# Point mutations in a minibinder against a Nitrospira MazF family protein

The target was a MazF family transcriptional regulator from unclassified Nitrospira.

Target sequence: MFQPCEVVLLPFPFSDLSSTKRRPALILRSLETYGDIVALAVTSRSGHPAGVPLESVDFELGSLPKLSWVRCDQLHTFDQSLILGRIGKLTPEAYRRVLKAVCSGLGCVGGS

Starting binder: MKKKKRYLIVIFIYGENGKRLSGEEALKEVKKFFKKKKSKEDKRKRAIDVLKEVIKFLKELGVKGSIKVKIFEIN

Predicted structure:
């Protein structure tokens, strides 16, 4: 149903776990067995060490209302039924840039 | 109206200073969480299967950092 590169709206838990807040999220993979998605949170806060900026040119479809950043150091899995709506879709180039950041920022082998 | 209990698995990936990605430790955390909740076997199985797929995905990307799993109940 939902594909990699899509940006969707999801209910993320607050750090205090008392409630959820709707946030954009970038889908990295739709899992095959149950259709759960693997996603990264998108935030309008700058300065996150693992943040990858998203600009209007990075969207193949749709857009975000504010300059935003993909947090690449924390993966979430969600039941697809939790998706509240579609926001847009990244270009393949922007998606690959995010994947590289997930790898390089989090301990992937950078050289051999 | 009865709350629908849904779970998400949040995987925190940290740089590895001398420790490889440990899928076994993550799977143990998922098993412990659902055992304490006395969850039905199908929910525990789903969470384990989902985590295995995520670990496979991380290996495809070349991620070698340590992972820590947190599980949240969402309604």
């Amino acid at each position: 149903m939902f594909q990699p590169c899509e940006v969707v709206l999801l209910p993320f838990p607050f750090s205090d776990l008392s409630s959820t807040k709707r946030r954009p999220a970038l889908i990295l993979r739709s899992l095959e067995t149950y259709g759960d998605i693997v996603a990264l949170a998108v935030t309008s806060r700058s300065g996150h060490p693992a943040g990858v900026p998203l600009e209007s040119v990075d969207f193949e479809l749709g857009s975000l209302p504010k300059l935003s950043w993909v947090r690449c150091d924390q993966l979430h899995t969600f039941d697809q039924s939790l998706i509240l709506g579609r926001i847009g879709k990244l270009t393949p180039e922007a998606y690959r840039r995010v994947l590289k950041a997930v790898c390089s920022g989090l301990g992937c082998v950078g050289g051999s | 109206m009865k709350k629908k209990k849904r779970y998400l698995i949040v995987i925190f990936i940290y740089g590895e200073n001398g420790k490889r990605l440990s899928g076994e430790e993550a799977l143990k955390e998922v098993k412990k969480f659902f055992k304490k909740k006395k969850s039905k076997e199908d929910k525990r199985k789903r969470a384990i299967d989902v985590l295995k797929e995520v670990i496979k995905f991380l290996k495809e990307l070349g991620v070698k950092g340590s992972i820590k799993v947190k599980i949240f109940e969402i309604n």

All structures and outcomes were computed predictions, and no binding was measured.

## V10T

Binder V10, on strand 1, rested against target H76. The V10T mutant was predicted to match the baseline (the best design so far) in binding. Threonine kept the contact and added a hydrogen bond to H76 without evident benefit, so valine stayed.

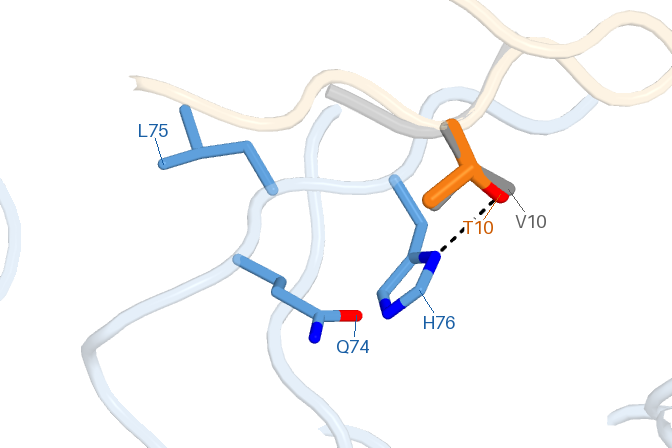
V10T near target Q74, L75 and H76, with the old side chain gray, the new one orange and target residues blue. The close-ups each come from a single predicted structure, whose polar contacts are dashed; the text follows the consensus of the predictions, so the two can differ.

## L8M

Binder L8, also on strand 1, touched target P13 and F78. With L8M, predicted affinity rose above the baseline. Methionine kept both partners and reached target F12 and H76, suggesting that a longer, flexible chain fitted this ring-lined patch better. Binder R6 also gained contact with target D79. This mutant became the baseline.

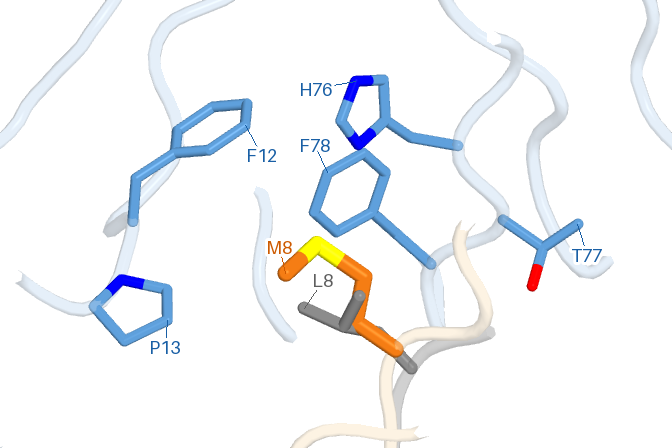
L8M with target F12, P13, H76, T77 and F78.

## V50N

On helix 2, binder V50 lay against target D36 and T77. The V50N mutant was predicted to bind worse and was dropped. Asparagine hydrogen-bonded to D36 and touched target L31 but left T77. The bond may not have repaid the cost of stripping water from the amide.

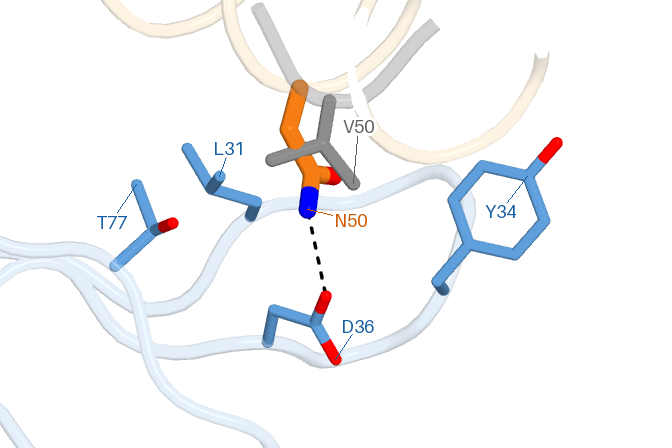
V50N with target L31, Y34, D36 and T77.

## K45Y

Binder K45, on helix 2, only grazed target Y34. Versus the baseline, K45Y was predicted to bind far worse. Tyrosine found no stable partner, and binder R6 lost target D79. These small changes did not explain so large a drop. Lysine was retained.

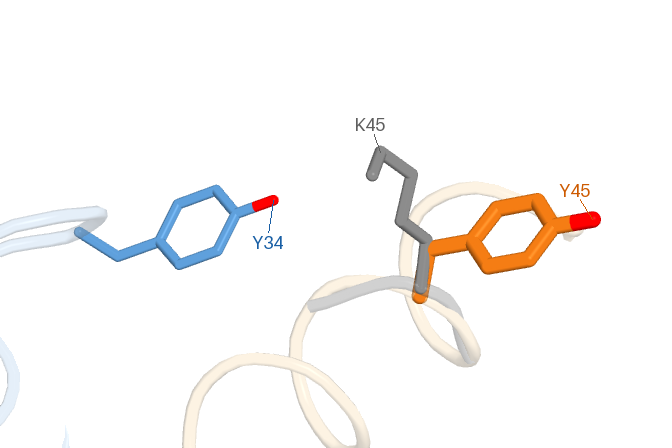
K45Y beside target Y34.

## D49E

Binder D49, on helix 2, leaned on target Y34 and hydrogen-bonded to it. With D49E in place, modelled binding was looser, so aspartate stayed. Glutamate still touched Y34 but lost the bond. Binder I9 lost its backbone pairing with target T77, and binder R6 its links to target D79 and S81. The extra methylene may have shifted the binder's seating.

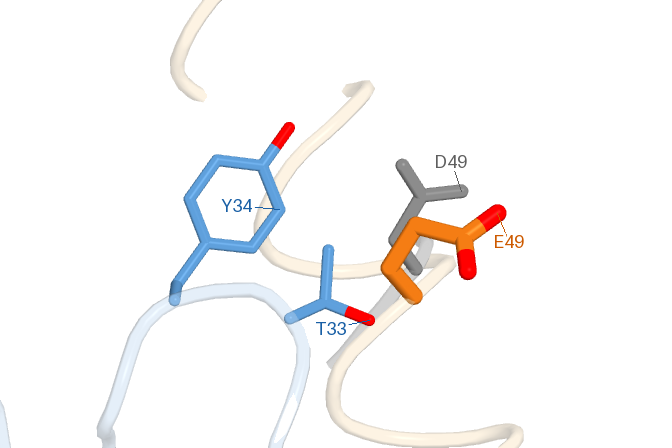
D49E with target T33 and Y34.

## V50T

This mutation put a hydroxyl in place of a methyl on binder V50, next to target D36 and T77. The mutant was predicted to underperform the baseline and was set aside. Threonine kept both contacts and hydrogen-bonded to D36. As with asparagine, a new bond came with a poorer result, suggesting that the site preferred a nonpolar residue.

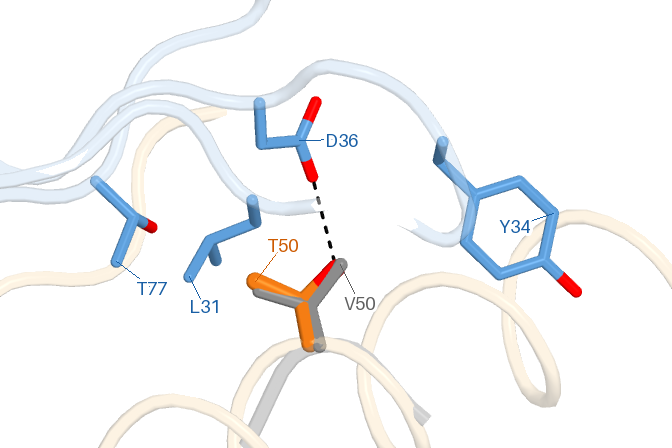
V50T with target L31, Y34, D36 and T77.

## F72K

On strand 2, binder F72 touched target P13. The predicted affinity of F72K stayed about level with the baseline, which was kept. Lysine made no lasting target contact, while binder K64 gained a backbone hydrogen bond with target G107. Perhaps the ring contributed little, or the new bond offset its loss.

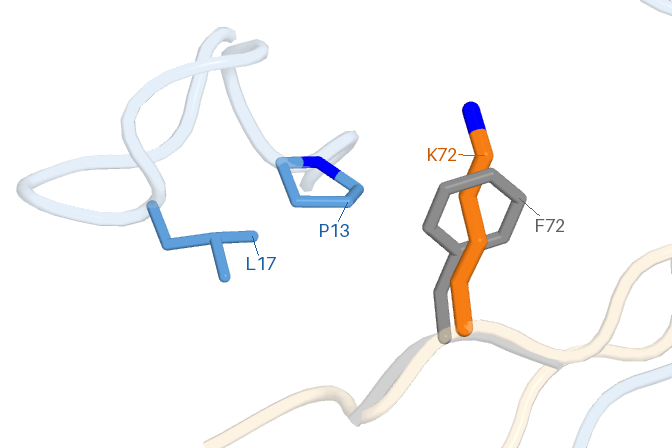
F72K with target P13 and L17.

## M8K

Binder M8 sat among target F12, P13, H76 and F78. The M8K mutant was computed to bind worse and was discarded. Lysine left that patch and merely brushed target L82, which binder R6 no longer lay against. Though flexible like methionine, lysine carries a charge that probably suited this largely nonpolar site poorly.

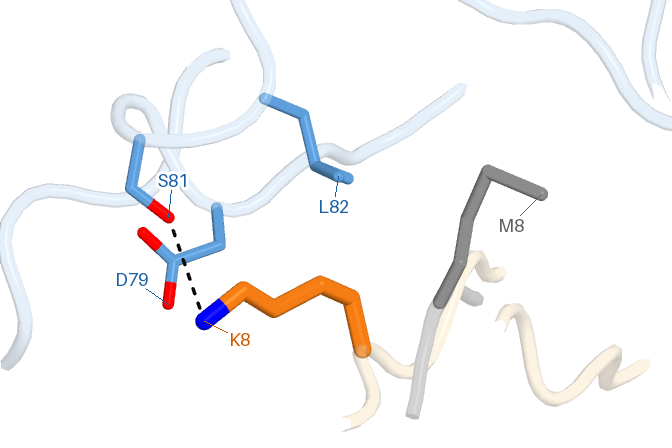
M8K with target D79, S81 and L82, the old binder overlaid on the new pose.

## I9V

The backbone of binder I9, on strand 1, hydrogen-bonded with target T77. Versus the baseline, I9V was predicted to bind worse, so isoleucine stayed. Valine lost that bonding and scarcely reached T77, and binder R6 lost its links to target D79 and S81. The larger side chain may have helped position the strand for pairing.

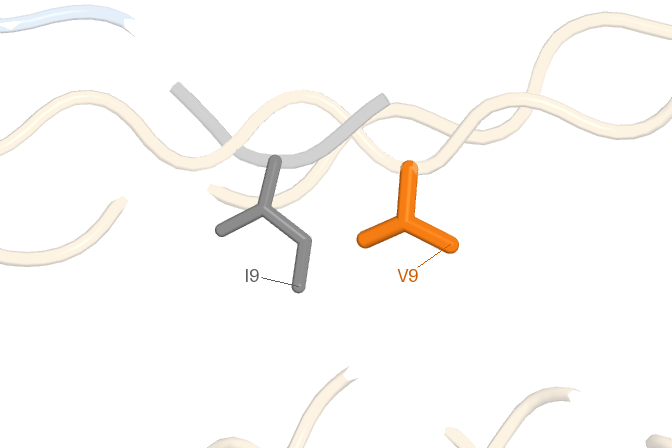
I9V, the old binder overlaid on the new pose, with no target residue near enough to draw.

## E53Y

Binder E53, on helix 2, touched target L31 and hydrogen-bonded to T33 and the backbone of E32 and T33. Once E53Y was introduced, the binder was predicted to bind more tightly, and this became the baseline.

Tyrosine gave up those bonds and lay against target R29 and L31. Binder R46 gained a hydrogen bond to the backbone of target Y34, while binder E60 lost its salt bridge with R29 and binder R6 lost target D79. Covering nonpolar surface with a ring plausibly outweighed these losses.

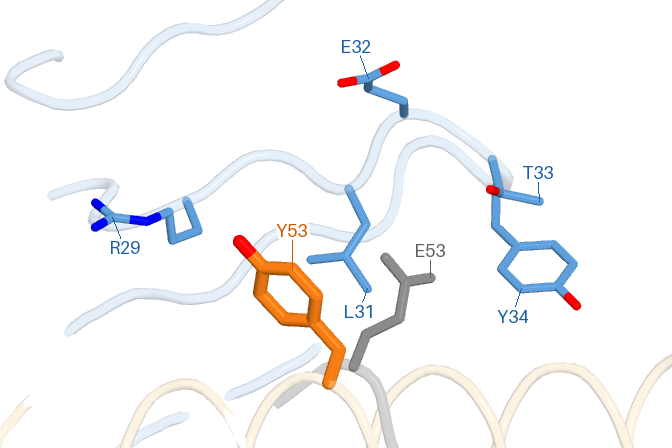
E53Y with target R29, L31, E32, T33 and Y34.

## R46E

Besides engaging target Y34, binder R46 on helix 2 formed salt bridges with target D36 and D79. The R46E mutant was predicted to match the baseline and was not kept. Glutamate still touched Y34 but brought negative charge close to both aspartates. The contacts did not explain why this reversal was tolerated.

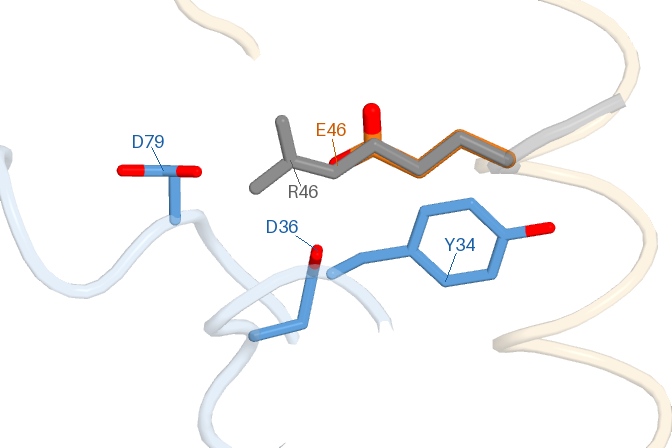
R46E with target Y34, D36 and D79.

## I11Q

Binder I11, on strand 1, rested on target L75 and paired with its backbone. The computed affinity of I11Q stayed about level, leaving the baseline unchanged. Glutamine preserved the pairing and traded the packing for a hydrogen bond to target T77, apparently an even exchange.

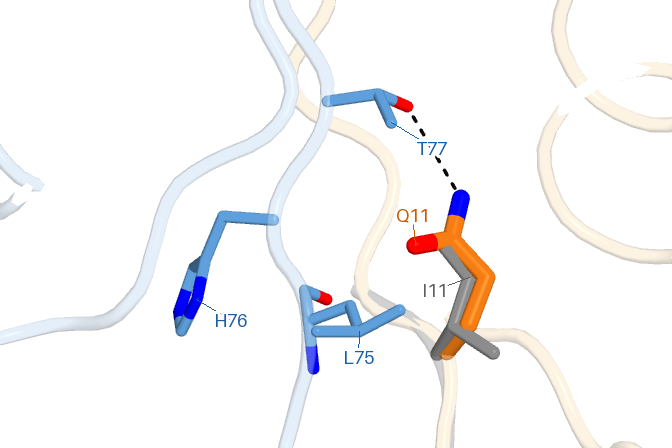
I11Q with target L75, H76 and T77.

## M8W

Tryptophan replaced binder M8, which contacted target F12, P13, H76 and F78. The mutant was predicted to bind far worse, and methionine stayed. Tryptophan touched only target F78 and L82. Binder I11 lost its backbone pairing with target L75, and binder V10 and I74 lost target Q74 and L82, respectively. The rigid ring was probably too bulky and displaced the strand.

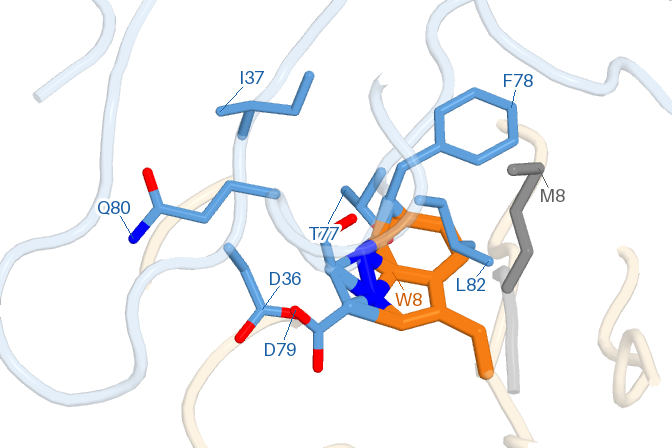
M8W with target D36, I37, T77, F78, D79, Q80 and L82, the old binder overlaid on the new pose.

## R6S

Binder R6, on strand 1, hydrogen-bonded to target S81 and touched L82. Versus the baseline, R6S was predicted to bind about equally well and was not carried forward. Serine kept only the L82 contact, suggesting that bonding to S81 added little.

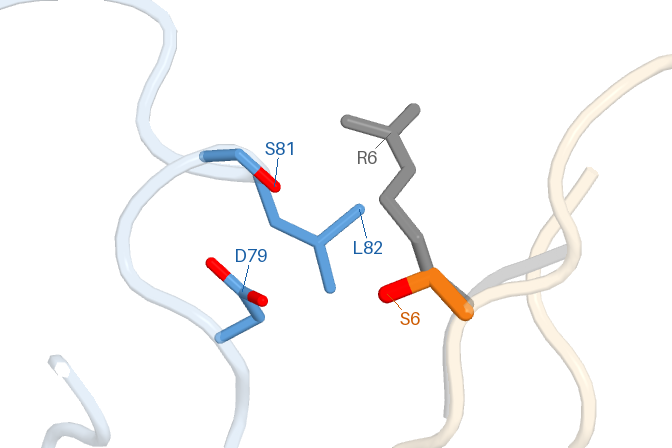
R6S with target D79, S81 and L82.

## V63I

Binder V63, in a loop, lay against target L106 and C108. With V63I in place, modelled binding was much as before, so valine stayed. Isoleucine met the same partners, and its extra carbon seemed to find nothing more to grip.

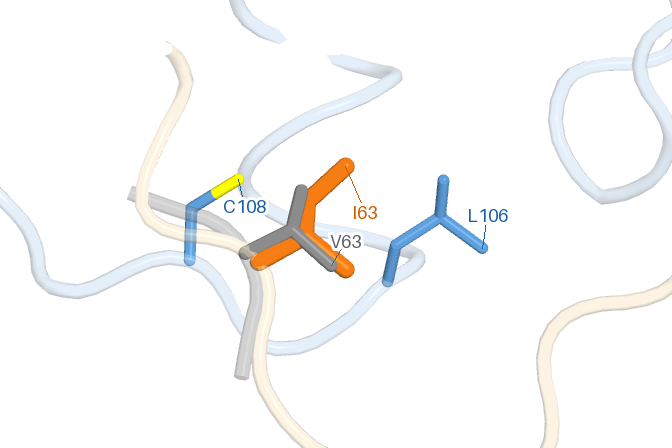
V63I with target L106 and C108.

## I13L

In the baseline, binder I13 on strand 1 touched target L106. The I13L mutant was predicted to outperform it and was kept. Leucine contacted target D73, L75 and L106 and recovered a backbone hydrogen bond with D73 seen in the starting design. Moving the side-chain branch away from the backbone may have let the strand settle closer.

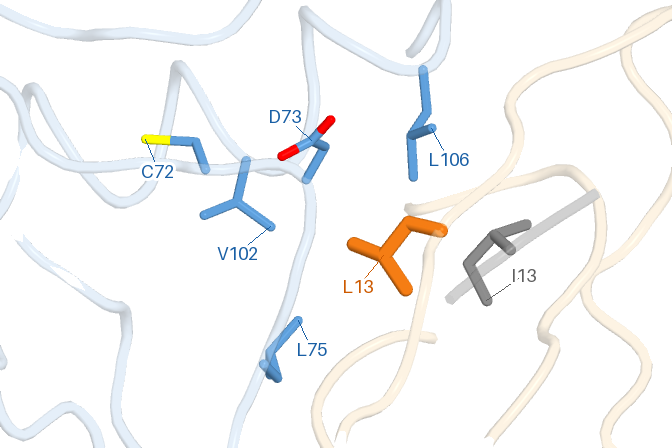
I13L with target C72, D73, L75, V102 and L106.

## L8M, E53Y and I13L together

The best design carried these three mutations. It was predicted to bind far better than the start, with a confidently modelled interface.

Final binder: MKKKKRYMIVIFLYGENGKRLSGEEALKEVKKFFKKKKSKEDKRKRAIDVLKYVIKFLKELGVKGSIKVKIFEIN

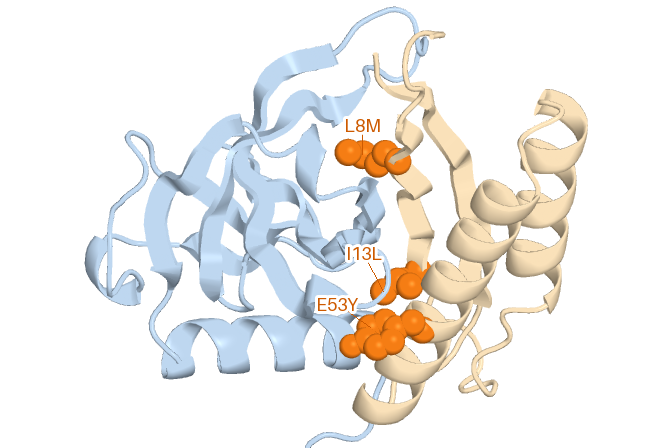
The final complex, with the target pale blue, the binder pale orange and the L8M, E53Y and I13L side chains as orange spheres.

The predictions favored a binder strand whose positions 9, 11 and 13 paired with the backbone of target T77, L75 and D73. On that strand they preferred flexible, nonpolar methionine at 8, isoleucine at 9 and leucine at 13. On binder helix 2 they favored lysine at 45, short aspartate at 49 bonding to target Y34, nonpolar valine at 50, and aromatic tyrosine at 53 against target R29 and L31.

Binder positions 6, 10, 11, 46, 63 and 72 each tolerated the one substitution tried. The predictions argued against lysine's charge or tryptophan's bulk at 8, shortening 9, tyrosine at 45, lengthening 49 and polar groups at 50. Overall, they rewarded nonpolar packing that preserved the strand pairing more than added side-chain hydrogen bonds.